Recognition of a bacterial YkgJ family cysteine cluster protein

The site on this YkgJ family cysteine cluster protein mixes contrasting kinds of surface. Aromatic and aliphatic groups lie among acidic side chains, and a strongly basic N-terminal tail runs alongside them. A binder must cover the nonpolar parts while accommodating charges of both signs. All structures and all effects on binding described here are computational predictions, not experimental measurements.

Target sequence: MRRRKDDEPPVPEDCTTCGACCFSTLPEYIRVFGIDHERMDDTAQALTHFVGNRCFMKIEDGHCAALRLDPVEGRFLCSIYAMRPDCCRALDRGSGACRGELHEKRERPLIALERLRRG

The starting binder, a helical miniprotein of 88 residues: NSLEERIRELIEALLNGDEEKAYELMKLINKNEEEAAEILAEDDELLEKFVKAAAQNGLPHLADMMYYYADEDDLEKFEEFMAKYFNQ

The two are predicted to dock like this:
């Protein structure tokens, strides 16, 4: 049996202790539609980049550039939470997509915190 | 209409840049993930189009329901498409 739900990891009640879905090495990971970009202030727009006519969140150090890591408290905070792209808003905590991301990436936030704690 | 037709509409909306329609259809699919995954698992052509559209639009979360709901036999083809289009 190889289905993800048979290996289901626990989903944290507080997404700031998880962070998994904000992690990626792909530069075209999180699409920023025109309506998203219009909602963003100048600071948030500076965290985006264009590939041709398509806009995406910047990826830095293996995660969304808007993601702030707090190694003291072990938290992951979106610096533009109120202005998040619609694709992030559509990702419900506990959904199949959320659980799939957690299963695939659960170790990445932990490694990132540990790296920051070392130096 | 059927959820399959909605999936096809989402793919077209993403290709045409119809962002408002794409967002509404993404929400519909997110509320029906298990059925959507079953439809995609049984139609390799549609699955490939879906994965490709998600990759071209930076929406990998859209496809991730397959990891959660698909059984072992269905995941092999899905993972092939993910590797092809997401270079993972």

Each mutant is built on and compared with the incumbent, the best design so far, and its substitutions are kept only if it takes over that role.

The mutant A70→R/E79→L scores below the starting design. Binder A70 and E79 originally just graze target R3 and R4, respectively, and the mutant has no reliable pose. Adding a cation and removing an anion beside the basic tail may be costly, but the two effects cannot be separated.

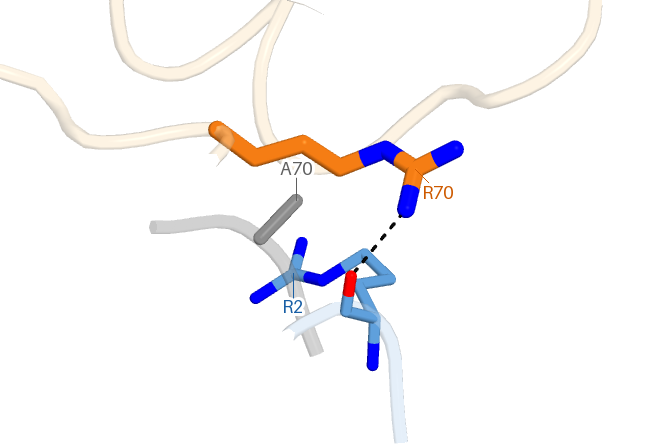
A70→R near target R2, with the old side chain in gray, the new one in orange and target residues in blue. Throughout, dashed lines are the polar contacts of just the one model drawn; the description keeps to bonds found in a majority of the models.

M65→Y/F86→S leaves predicted affinity about the same. The tyrosine rests against target G96, which methionine only brushed, while serine gives up most of the phenylalanine's contact with target L26. A gain and a loss may cancel, or neither may matter much.

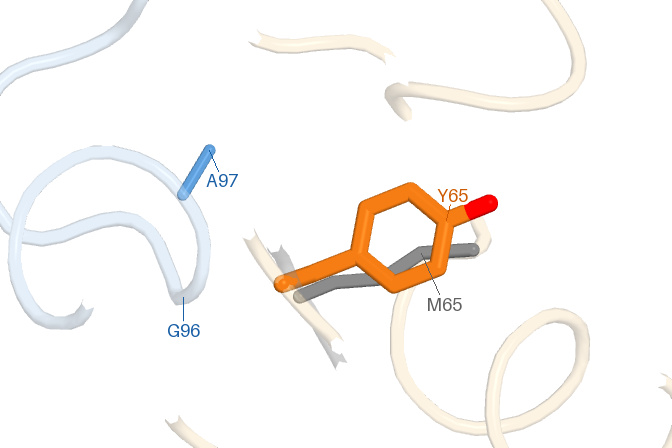
M65→Y with target G96 and A97.

L59→E/H61→R scores level with the incumbent. Glutamate lies against target C87 as leucine did. Arginine loses the histidine's hydrogen bonds to target Y29 and the C21 backbone but still packs against Y29, L91 and E101, suggesting that those bonds are dispensable.

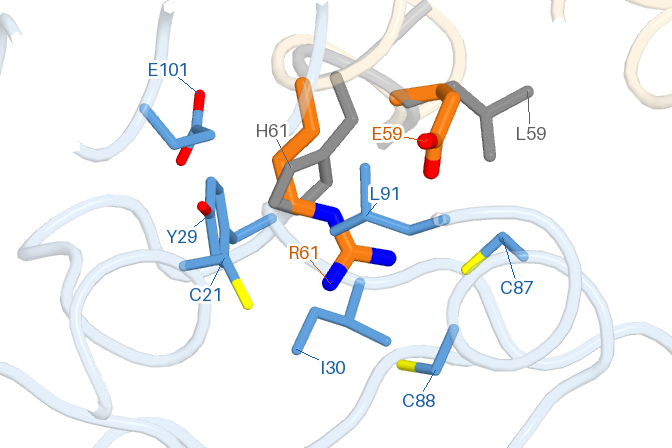
H61→R and L59→E with target C21, Y29, I30, C87, L91 and E101.

With G58→I/Y67→N, predicted affinity falls sharply. Binder G58, in a loop, shared a backbone hydrogen bond with target R31, and binder Y67 lay against target R4 and E104. No credible pose emerges. A branched residue may not fit where glycine brings the backbones together, though the lost aromatic ring could also contribute.

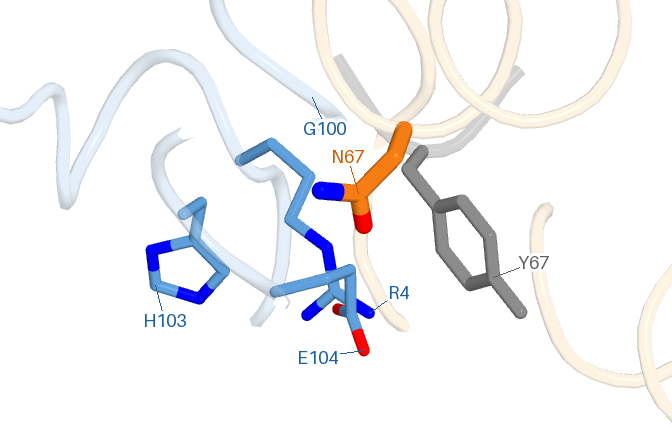
Y67→N, laid onto the earlier design's pose, with target R4, G100, H103 and E104.

L59→F/Y67→L is computed to be neutral. Phenylalanine leaves target C87 and only skims Y29 and R31, while the new leucine keeps contact with target E104 and trades R4 for G100. Binder position 67 apparently does not require a ring, which adds suspicion to the earlier glycine substitution.

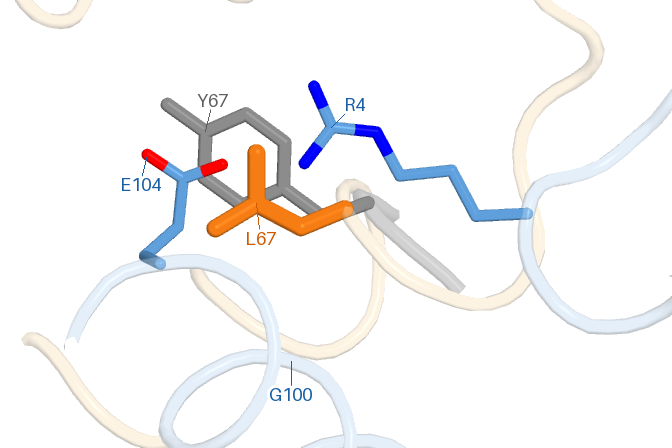
Y67→L with target R4, G100 and E104.

L14→Y/E34→R is computed to be unfavorable. Binder L14 made marginal contact with target F33, and binder E34 formed a salt bridge with target K5. Either extra bulk or charge reversal might be responsible, and the mutant's pose is too uncertain to decide.

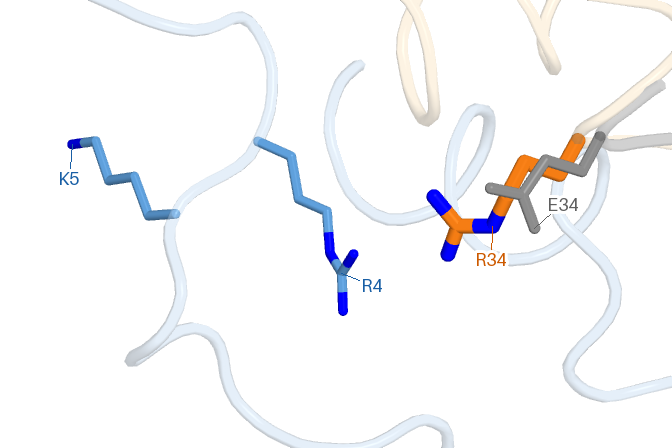
E34→R with target R4 and K5.

For Y23→R/D64→E, predicted affinity rises, and this mutant becomes the incumbent. On binder helix 2, tyrosine merely lay against target D86. Arginine forms a salt bridge with it and also packs on target F33 and I35, suiting a patch where an acid adjoins nonpolar groups. Binder E64, like the aspartate before it, stays near the like charge of target E101. Elsewhere, binder E19 pairs with target R31, and binder H61 gains a hydrogen bond to target E101. The arginine is the likelier contributor, but it is not tested alone.

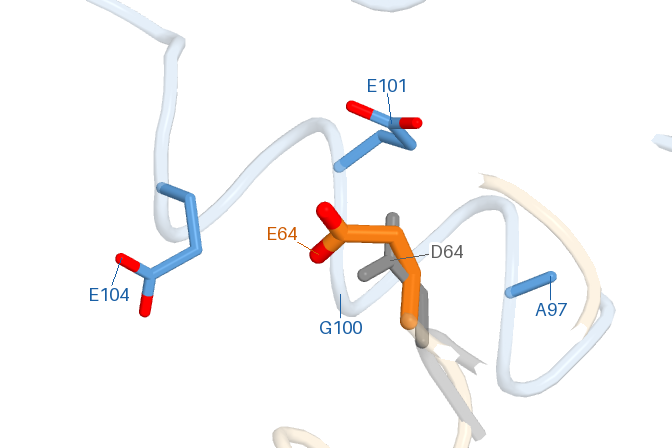
D64→E with target A97, G100, E101 and E104.

H61→M/Y67→L produces no appreciable change in predicted affinity. Methionine abandons the histidine's contacts with target L91 and E101, including the new hydrogen bond, and settles against C87. Leucine loses target E104 and scarcely reaches R4. Both positions again appear accommodating.

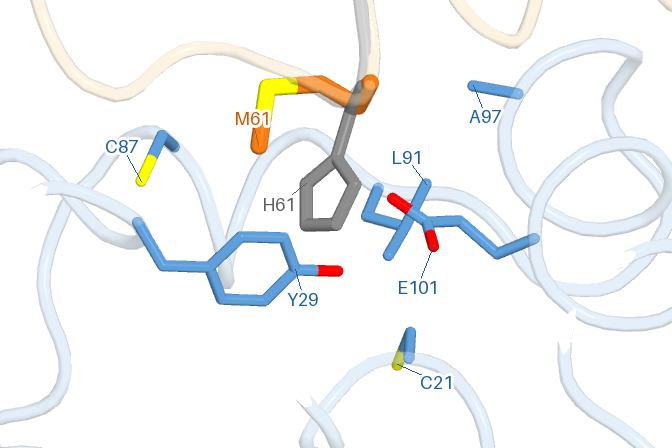
H61→M with target C21, Y29, C87, L91, A97 and E101.

N30→F/M82→K scores far above the incumbent and replaces it. Binder N30 had only a glancing contact with target A90, and phenylalanine now packs against that small nonpolar residue. On binder helix 6, M82 had no stable partner, whereas lysine forms a salt bridge with target E104. Helix 2 also engages more fully, with binder A22 on target F33 and binder R23 and M26 on target D86. Nonpolar burial and charge pairing plausibly both help, in unknown shares.

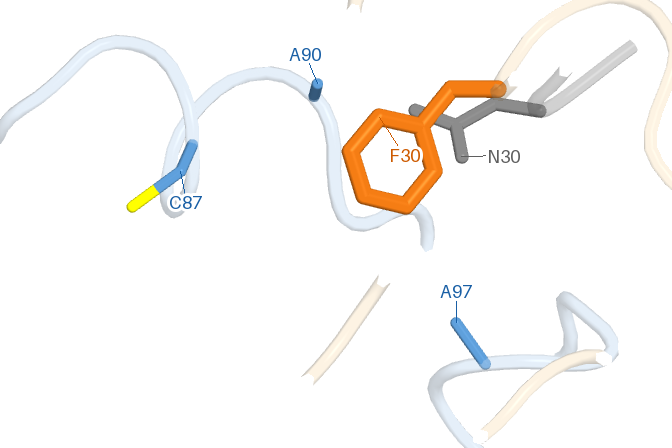
N30→F with target C87, A90 and A97.

Predicted affinity falls with Y67→K/Y68→D. In the incumbent, binder Y67 lies against target R4, E8, G100 and H103, with a hydrogen bond to H103, while binder Y68 spans the tail, G96 and R99. The lysine pairs with target E104 and the aspartate with R99, but much of the packing on the tail disappears, and the aspartate approaches the like charge of E8. The new salt bridges seem a poor exchange for broad contact. Since leucine was tolerated at 67, binder Y68 may be the greater loss.

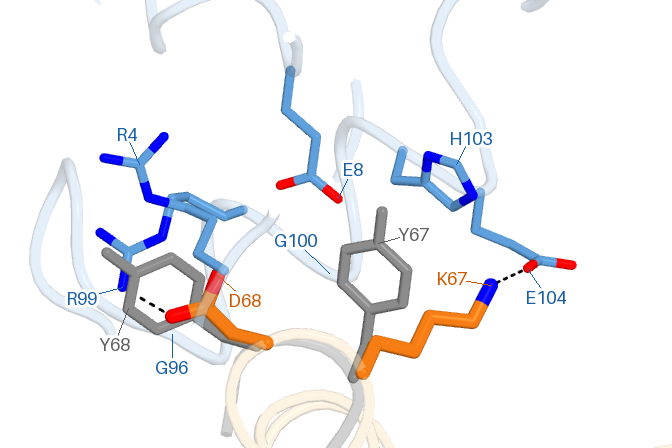
Y68→D and Y67→K with target R4, E8, G96, R99, G100, H103 and E104.

P60→A/E80→K is computed to be favorable and is carried forward. Alanine retains the proline's contact with target Y29, and neither residue at binder position 80 has a lasting target contact. Nearby packing shifts: binder F30 reaches target L91, and binder H61 exchanges target I30 for Y29, while binder L59 leaves target F33 and C87. Removing proline may let helix 5 settle differently, but the contacts do not clearly explain the gain.

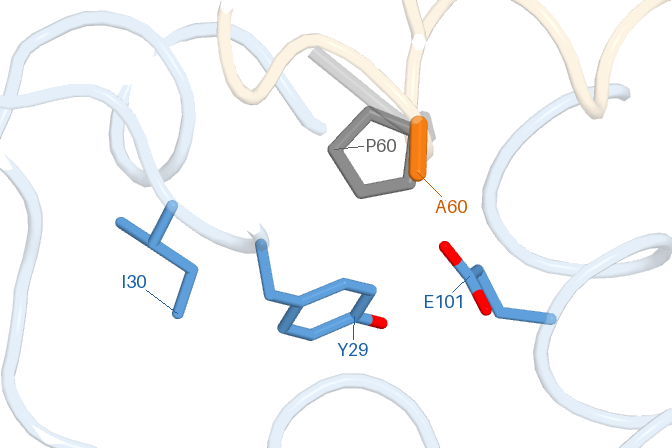
P60→A with target Y29, I30 and E101.

K49→E/A83→G scores on a par with the new incumbent. Neither binder position engages the target consistently before or after substitution, which fits the flat response.

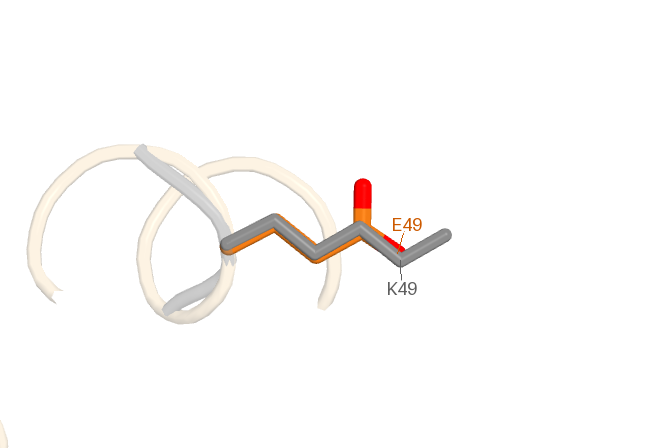
K49→E, with no target residue close enough to be drawn.

Predicted affinity holds steady with M65→F/Q88→L. Phenylalanine improves on the methionine's faint contact with target G96, as tyrosine did. The terminal leucine loses the glutamine's hydrogen bond to target K105 and most of its contact with L26. Binder F30 leaves target A90 and L91 while binder L59 and H61 engage target C87, so the changes may offset one another.

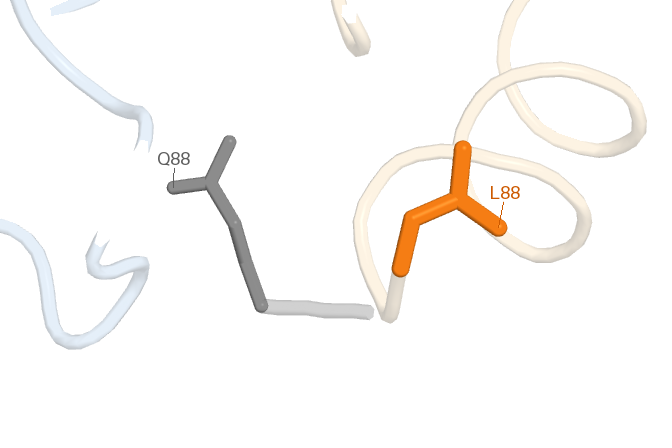
Q88→L, with the old binder laid onto the new pose and no target residue near enough to draw.

A37→E/E72→V scores below the incumbent. Neither position has a persistent target contact in either design, although binder Y67 loses its packing against target R4 and E8. An indirect disturbance near the tail is possible, but the contacts leave the cause unresolved.

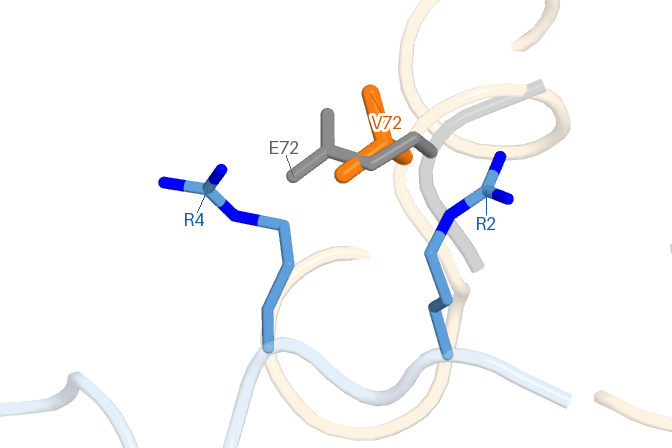
E72→V with target R2 and R4.

E64→K/E72→D is computed to make little difference. Binder E64 sat beside the like charges of target E101 and E104, and lysine forms salt bridges with both, plus a hydrogen bond to target Y29. The aspartate at 72, unlike the glutamate, pairs with target R3. However, the lysine also approaches target K105, and binder Y67 loses its hydrogen bond to target H103. These losses, or the cost of removing water from charged groups, may absorb the expected benefit.

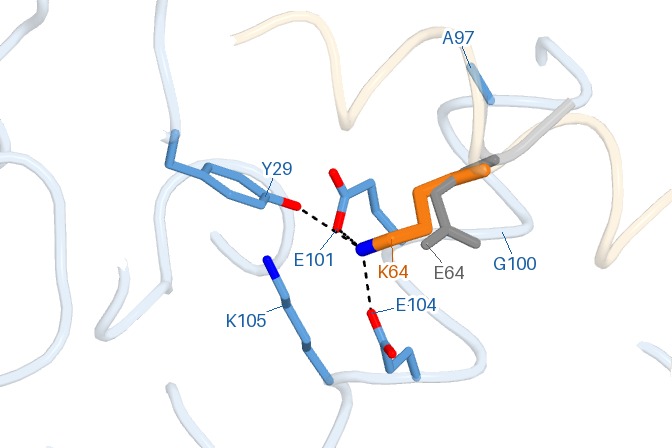
E64→K with target Y29, A97, G100, E101, E104 and K105.

E34→R/F86→I scores about even with the incumbent. Binder E34 now only brushes target M1 and R3, and arginine finds no regular partner. Isoleucine weakens the contact with target L26, as serine did. The earlier penalty involving E34→R may therefore have come from L14→Y, or from a background in which the glutamate still paired with target K5.

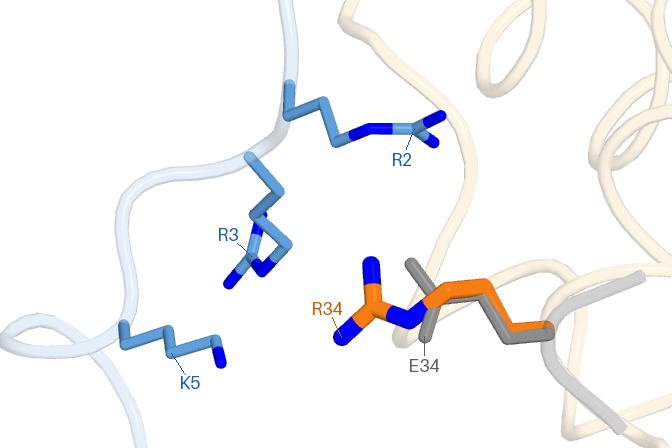
E34→R with target R2, R3 and K5.

The best design carries Y23→R/N30→F/P60→A/D64→E/E80→K/M82→K. It scores far above the starting binder, and its interface is modelled with confidence.

Final sequence: NSLEERIRELIEALLNGDEEKARELMKLIFKNEEEAAEILAEDDELLEKFVKAAAQNGLAHLAEMMYYYADEDDLEKFEKFKAKYFNQ

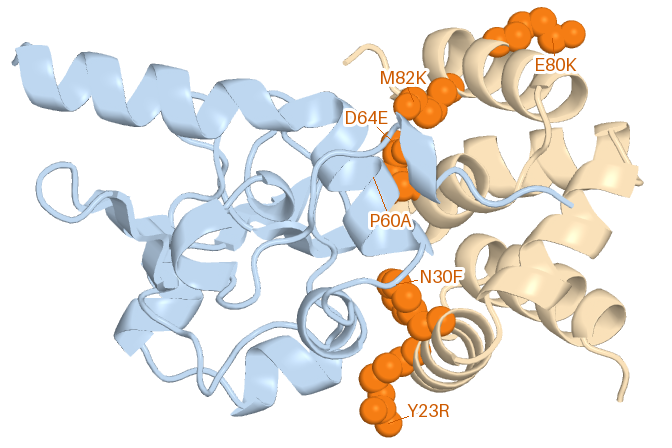
The final complex, with the target in pale blue, the binder in pale orange and side chains that differ from the start as orange spheres.

The predictions favor a binder whose helix 2 combines nonpolar cover with well-placed charges. This means arginine at 23 for target F33, I35 and D86, and a large hydrophobic group at 30 for target A90 and L91, supported by binder A22 and M26 and by binder E19 pairing with target R31. On the other side, the favored design has lysine at 82 for target E104, alanine at 60 against target Y29, and a broad aromatic side chain at 68 along the tail. Glycine at 58 and the backbone hydrogen bonds from binder E33 to target G96 and A97 are worth preserving. Because substitutions came in pairs, these individual preferences remain inferences.

Binder positions 59, 61, 65 and 86 appear permissive. The predictions argue for avoiding bulk at 58, charged replacements for both tyrosines at 67 and 68, and, more tentatively, the removal of binder acids at 72 and 79 near the basic tail. Extra salt bridges do not by themselves ensure higher predicted affinity, and they appear most useful where packing is kept or extended.